# Shaping an antibody against a glutaredoxin surface

How can an antibody grip a surface that mixes oily and charged groups? Exposed tyrosines, a proline and a methionine offer places to shed water, but acidic and basic side chains lie close by, and covering those without supplying a polar partner is costly. This is the problem posed by the target, a glutaredoxin domain-containing protein from Rhodosorus marinus.

Target sequence: MARQVERKDEESIEEWIERVVKENAVVVYSKTYCPYCTMAKNEISAVRDVAGFKGAVIFEIDRMRDGNRIQQALAKKTGRRTVPNVFVNGKSVGGGDDVVRLSRTHKLSPMIRDAVSAVSVSA

Starting antibody Fv: VH: QVQLVQSGAEVKKPGSSVKVSCKASGGNFSRYPISWVRQAPGQGLEWMGRIFPMYSTTNYAQKFQGRVTITADKSTSTAYMELSSLRSEDTAVYYCARQTYDREYEFLAIDYWGQGTLVTVSS VL: DIQMTQSPSSVSASVGDRVTITCRASQGISNGLAWYQQTPGKAPKLLIYAASVLHSGVPSRFSGSGSGTDFTLTISSLQPEDFATYYCQQLYGTTSTFGPGTKVDIK

All structures here are models, and every effect on binding is predicted by scoring the modelled interface, with nothing measured. Antibody residues are marked heavy or light, and numbering is sequential along each chain. Each trial is compared with the parent sequence, the best design up to that point.

## 1. Heavy M54A and heavy Y101G

Problem: What happens when heavy M54A in CDR-H2 and heavy Y101G in CDR-H3 shorten two large side chains?

Solution: The pair scores far below the parent sequence and is dropped. Heavy M54 rests against target M39, while heavy Y101 covers target Y33, C34, P35 and Y36. The variant has no reliable modelled pose. Lost packing is a likely cause, and glycine may also loosen the loop, but the two substitutions cannot be judged separately.

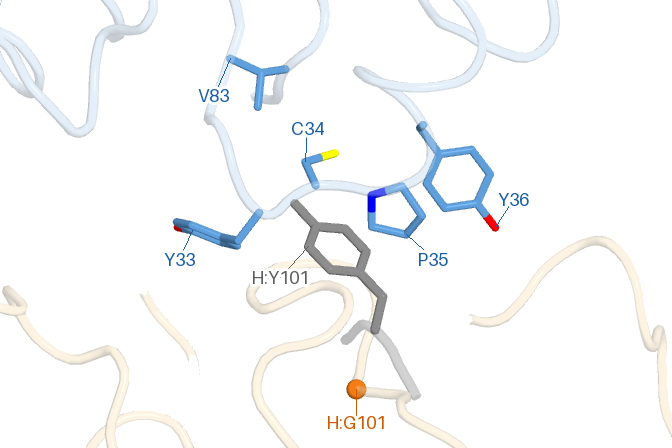
Heavy Y101G, laid onto the parent pose near target Y33, C34, P35 and Y36, with the old side chain gray, the new one orange and target residues blue. Here and below, any dashes link polar atoms that lie close in one sampled model; the text goes by what most predictions agree on, which may be fewer bonds.

## 2. Heavy L108I

Problem: Does heavy L108I, which moves a side-chain branch in CDR-H3, make a difference?

Solution: It scores about level with the parent sequence, so leucine stays. Both side chains lie against target Y33, suggesting that this ring accepts either hydrocarbon shape.

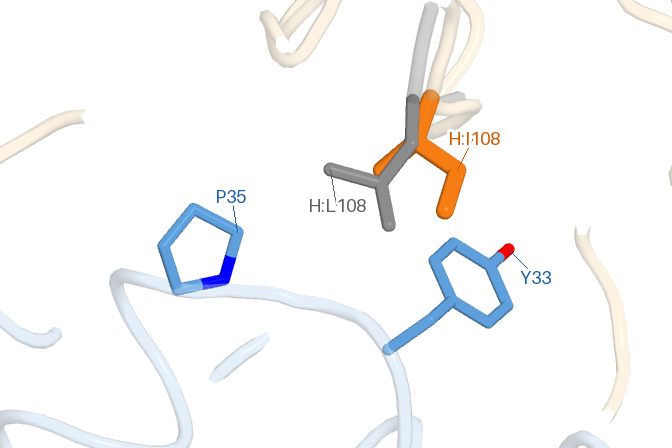
Heavy L108I beside target Y33 and P35.

## 3. Heavy Y55F

Problem: What does heavy Y55F do by removing a hydroxyl from CDR-H2?

Solution: This variant scores far below the parent sequence and is set aside. Heavy Y55 lies along a target helix, touching T38, M39, N42 and E43, and hydrogen bonds to E43 and the M39 backbone. Phenylalanine keeps the ring but has no side-chain donor, and its placement is uncertain. The hydroxyl probably helps fix the ring against the helix.

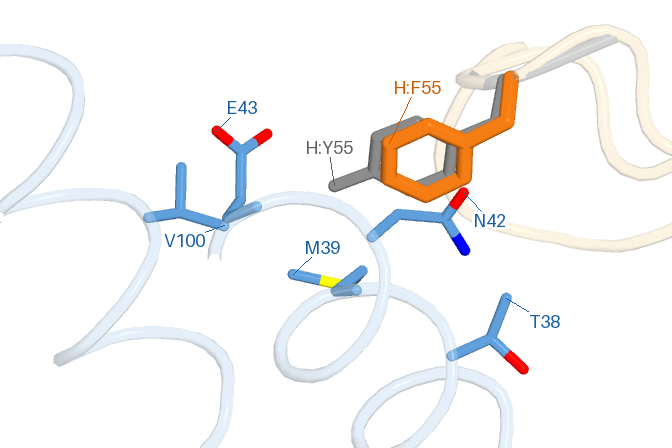
Heavy Y55F, laid onto the parent pose near target T38, M39, N42 and E43.

## 4. Heavy P33L

Problem: How does heavy P33L in CDR-H1 fare?

Solution: Leucine scores above the parent sequence and is carried forward. The original proline makes no consistent contact with the target, whereas heavy L33 reaches target P35. The longer side chain plausibly helps bury that nonpolar ring, which heavy F52 and Y101 also touch.

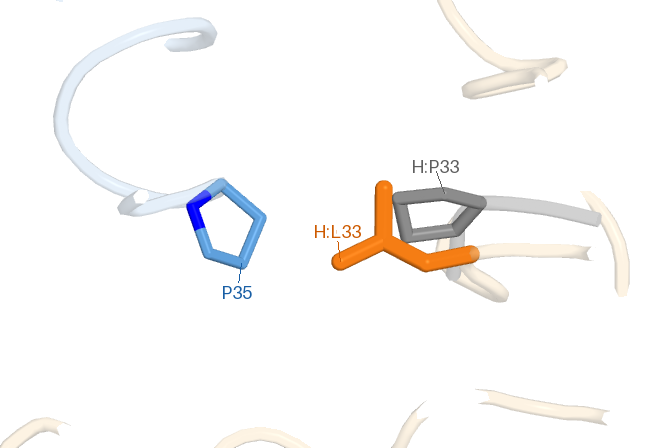
Heavy P33L next to target P35.

## 5. Heavy Y55F

Problem: With heavy L33 in place, what is the effect of heavy Y55F?

Solution: Again it scores far below the parent sequence, and tyrosine stays. Here heavy Y55 contacts target T38, M39 and N42 and hydrogen bonds to target E43, while the phenylalanine variant yields no dependable pose. The added leucine apparently cannot make up for the missing hydroxyl.

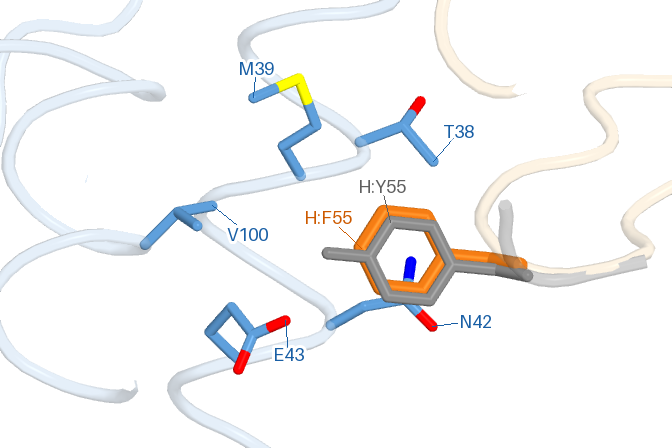
Heavy Y55F, superimposed on the parent pose beside target T38, M39, N42 and E43.

## 6. Heavy R31K and light G93W

Problem: What comes of combining heavy R31K in CDR-H1 with light G93W in CDR-L3?

Solution: The combination scores below the parent sequence and is not kept. Heavy R31 touches target M39 and forms a salt bridge with target D97, despite lying near the positive target R104. Lysine keeps the charge but only grazes D97. Light W93 settles against target R63, which glycine merely skims, and light Y92 gains contact with target Y33. The lost salt bridge may outweigh this new packing, although tryptophan could carry its own cost.

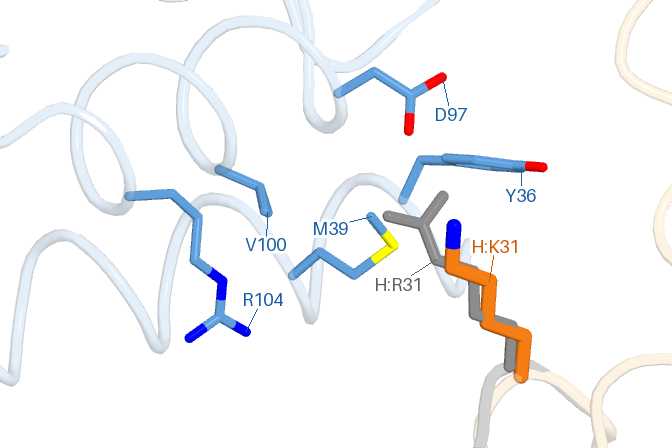
Heavy R31K with target Y36, M39, D97 and R104.

## 7. Heavy Y55V and light G93S

Problem: How do heavy Y55V and light G93S perform together?

Solution: They score far below the parent sequence, and neither is retained. Valine contacts only target M39, giving up target T38, N42 and the hydrogen bond to E43. Light S93 loses glycine's faint contacts. Light Y92 gains target Y33 while heavy L108 leaves it. Valine's short reach is a plausible cause, though serine may contribute.

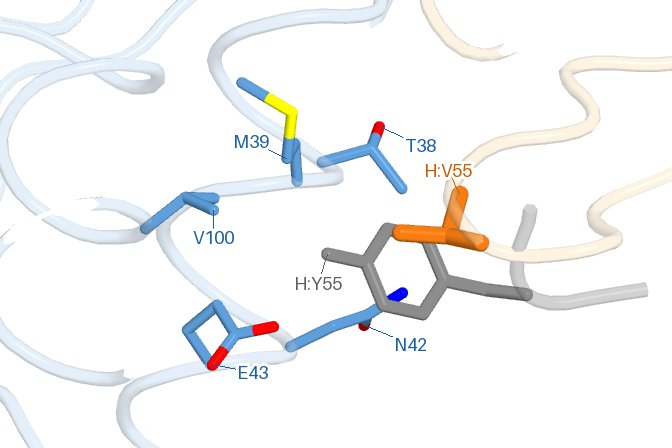
Heavy Y55V facing target T38, M39, N42 and E43.

## 8. Heavy Y55G and light L91T

Problem: What follows from heavy Y55G alongside light L91T in CDR-L3?

Solution: The result scores far below the parent sequence and is discarded. Glycine keeps none of the tyrosine's steady contacts with the target helix. Light 91 just brushes target Y33 as either leucine or threonine. The contacts therefore point toward heavy 55, without isolating its effect.

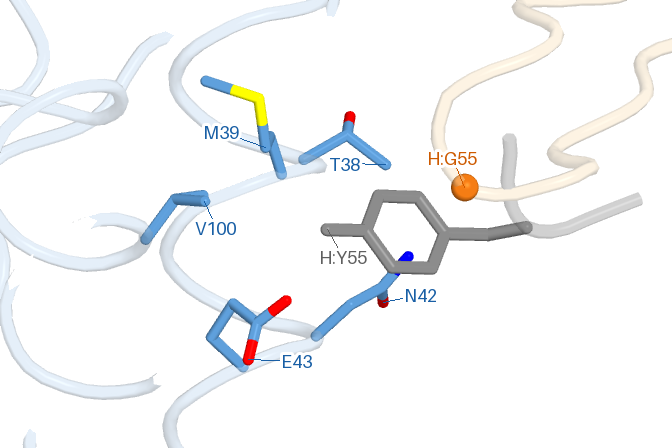
Heavy Y55G near target T38, M39, N42 and E43.

## 9. Heavy Y55I

Problem: How does a branched hydrocarbon behave in heavy Y55I?

Solution: Isoleucine scores far below the parent sequence and is passed over. It preserves packing with target T38 and M39 but loses target N42 and the bond to E43, and heavy F52 slips off target T38. Heavy R31 gains a hydrogen bond to target Y36, and light Y92 meets target Y33, yet these do not compensate. Nonpolar bulk alone seems insufficient here.

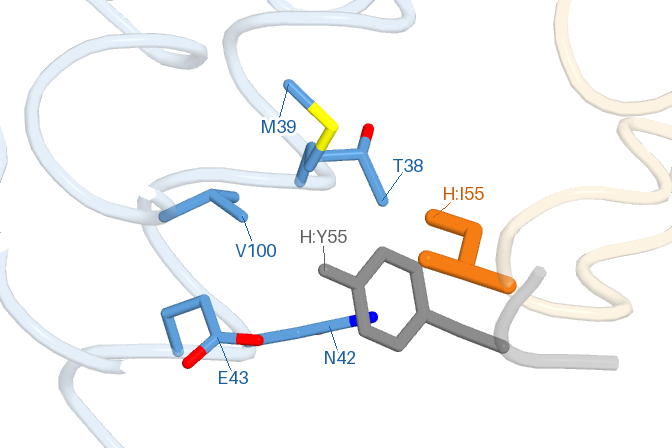
Heavy Y55I alongside target T38, M39, N42 and E43.

## 10. Heavy Y55E

Problem: What does heavy Y55E do by introducing an acid?

Solution: Glutamate scores far below the parent sequence, which stands unchanged. Tyrosine's packing and hydrogen bond give way to a glancing contact with target N42. Heavy R31 also loses its salt bridge to target D97, and heavy F52 leaves target M39. A carboxylate normally cannot donate a hydrogen bond to target E43 and may repel it.

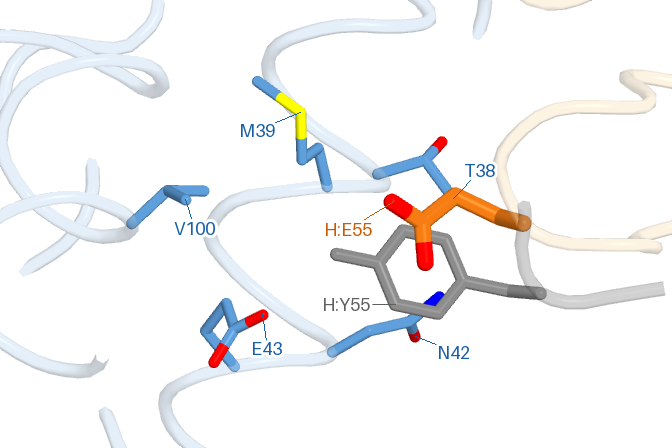
Heavy Y55E opposite target T38, M39, N42 and E43.

## 11. Heavy T57V and light N31Y

Problem: What is the result of heavy T57V in CDR-H2 with light N31Y in CDR-L1?

Solution: Together they score above the parent sequence, and both are adopted. Heavy T57 grazes target T38, and valine grazes both T38 and N42. Light 31 has no steady target contact before or after. Elsewhere, heavy Y55 adds packing on target E43, and light Y92 on target Y33. The loops may be seated better, but neither substitution can claim the credit alone.

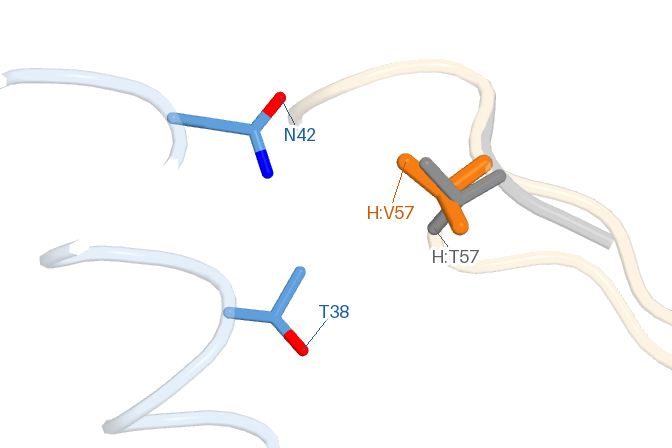
Heavy T57V near target T38 and N42.

## 12. Heavy Q99D

Problem: How does heavy Q99D, near the base of CDR-H3, affect the design?

Solution: Aspartate scores above the parent sequence and is kept. Neither residue touches the target consistently, so the contacts do not explain the gain. An effect on loop shape or overall charge is possible.

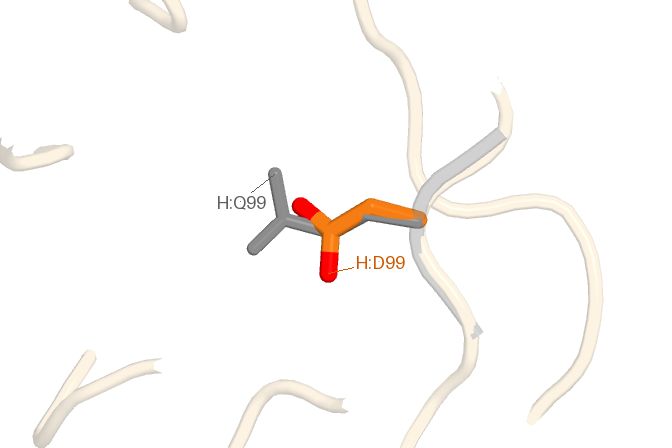
Heavy Q99D, with no target residue close enough to be drawn.

## 13. Heavy Y55H and heavy R103L

Problem: What happens when heavy Y55H accompanies heavy R103L in CDR-H3?

Solution: This pair scores far below the parent sequence and is left behind. Heavy Y55 spans target T38, M39, N42 and E43, bonding to E43, while heavy R103 leans on target Y36 and forms a salt bridge with target D97. The variant cannot be placed with confidence. Histidine can donate a hydrogen bond but is shorter than tyrosine, and leucine cannot pair with an acid, so either could be responsible.

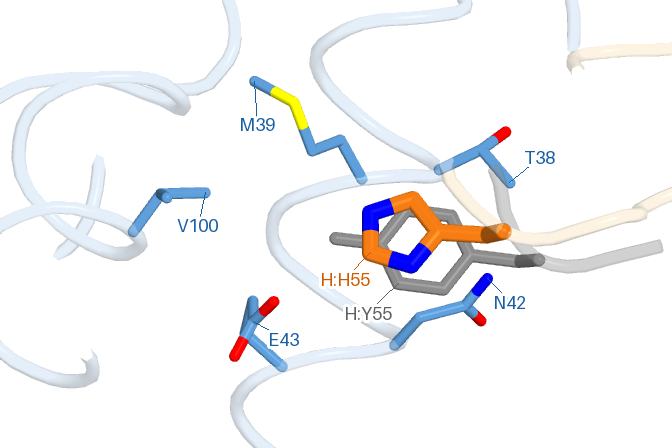
Heavy Y55H by target T38, M39, N42 and E43.

## 14. Heavy L108K and light L91V

Problem: How do heavy L108K and light L91V fare around target Y33?

Solution: They score below the parent sequence and are not adopted. Lysine trades leucine's packing on target Y33 for a hydrogen bond to its backbone, and valine loses the faint touch that light L91 makes there. Light Y92 stops packing on target D62, and heavy R103 comes near the like-charged target R80. Since isoleucine is tolerated at heavy 108, lost nonpolar cover is a reasonable explanation, though the substitutions are not separated.

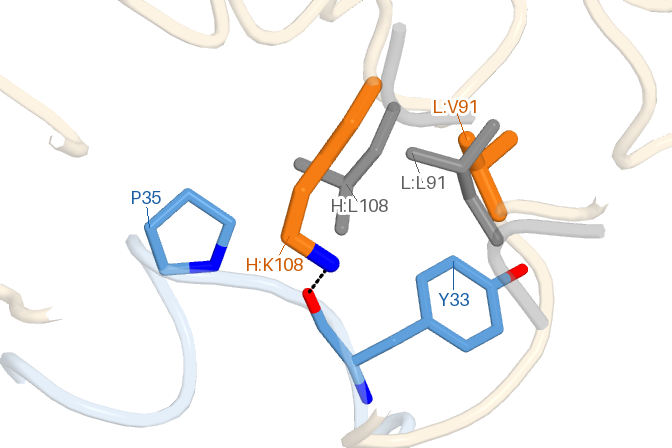
Heavy L108K and light L91V around target Y33 and P35.

## The resulting design

The best design carries heavy P33L, T57V and Q99D with light N31Y. It scores far above the starting antibody, and its interface is predicted with confidence.

Final sequence: VH: QVQLVQSGAEVKKPGSSVKVSCKASGGNFSRYLISWVRQAPGQGLEWMGRIFPMYSVTNYAQKFQGRVTITADKSTSTAYMELSSLRSEDTAVYYCARDTYDREYEFLAIDYWGQGTLVTVSS VL: DIQMTQSPSSVSASVGDRVTITCRASQGISYGLAWYQQTPGKAPKLLIYAASVLHSGVPSRFSGSGSGTDFTLTISSLQPEDFATYYCQQLYGTTSTFGPGTKVDIK

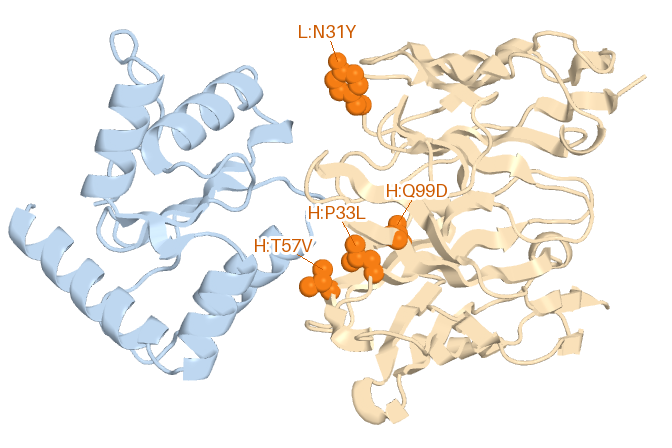
The whole final complex, with the target pale blue, the binder pale orange and side chains that differ from the start as orange spheres.

## What this target wants

The predictions favor tyrosine at heavy 55 most clearly, with a ring to lie along the target helix from T38 to E43 and a hydroxyl to bond with E43. They also favor nonpolar cover for target Y33 through Y36. Heavy L33 and F52 meet target P35, heavy Y101 spans the stretch, and heavy F107, heavy L108 and light Y92 surround target Y33. Isoleucine serves about equally at heavy 108.

Charged partners complete the modelled interface. Heavy R31 and R103 both pair with target D97, though each is replaced only alongside another substitution. Heavy E106, never varied, forms a salt bridge with target K31 and hydrogen bonds to target Q71 and the backbone at Y33 and V83. With little or no direct contact, aspartate at heavy 99 is also favored, as are heavy V57 and light Y31 as a pair.

The predictions argue against replacing heavy Y55, even with phenylalanine. More tentatively, they disfavor stripping the cover from target Y33 through Y36 or giving up the salt bridges to target D97.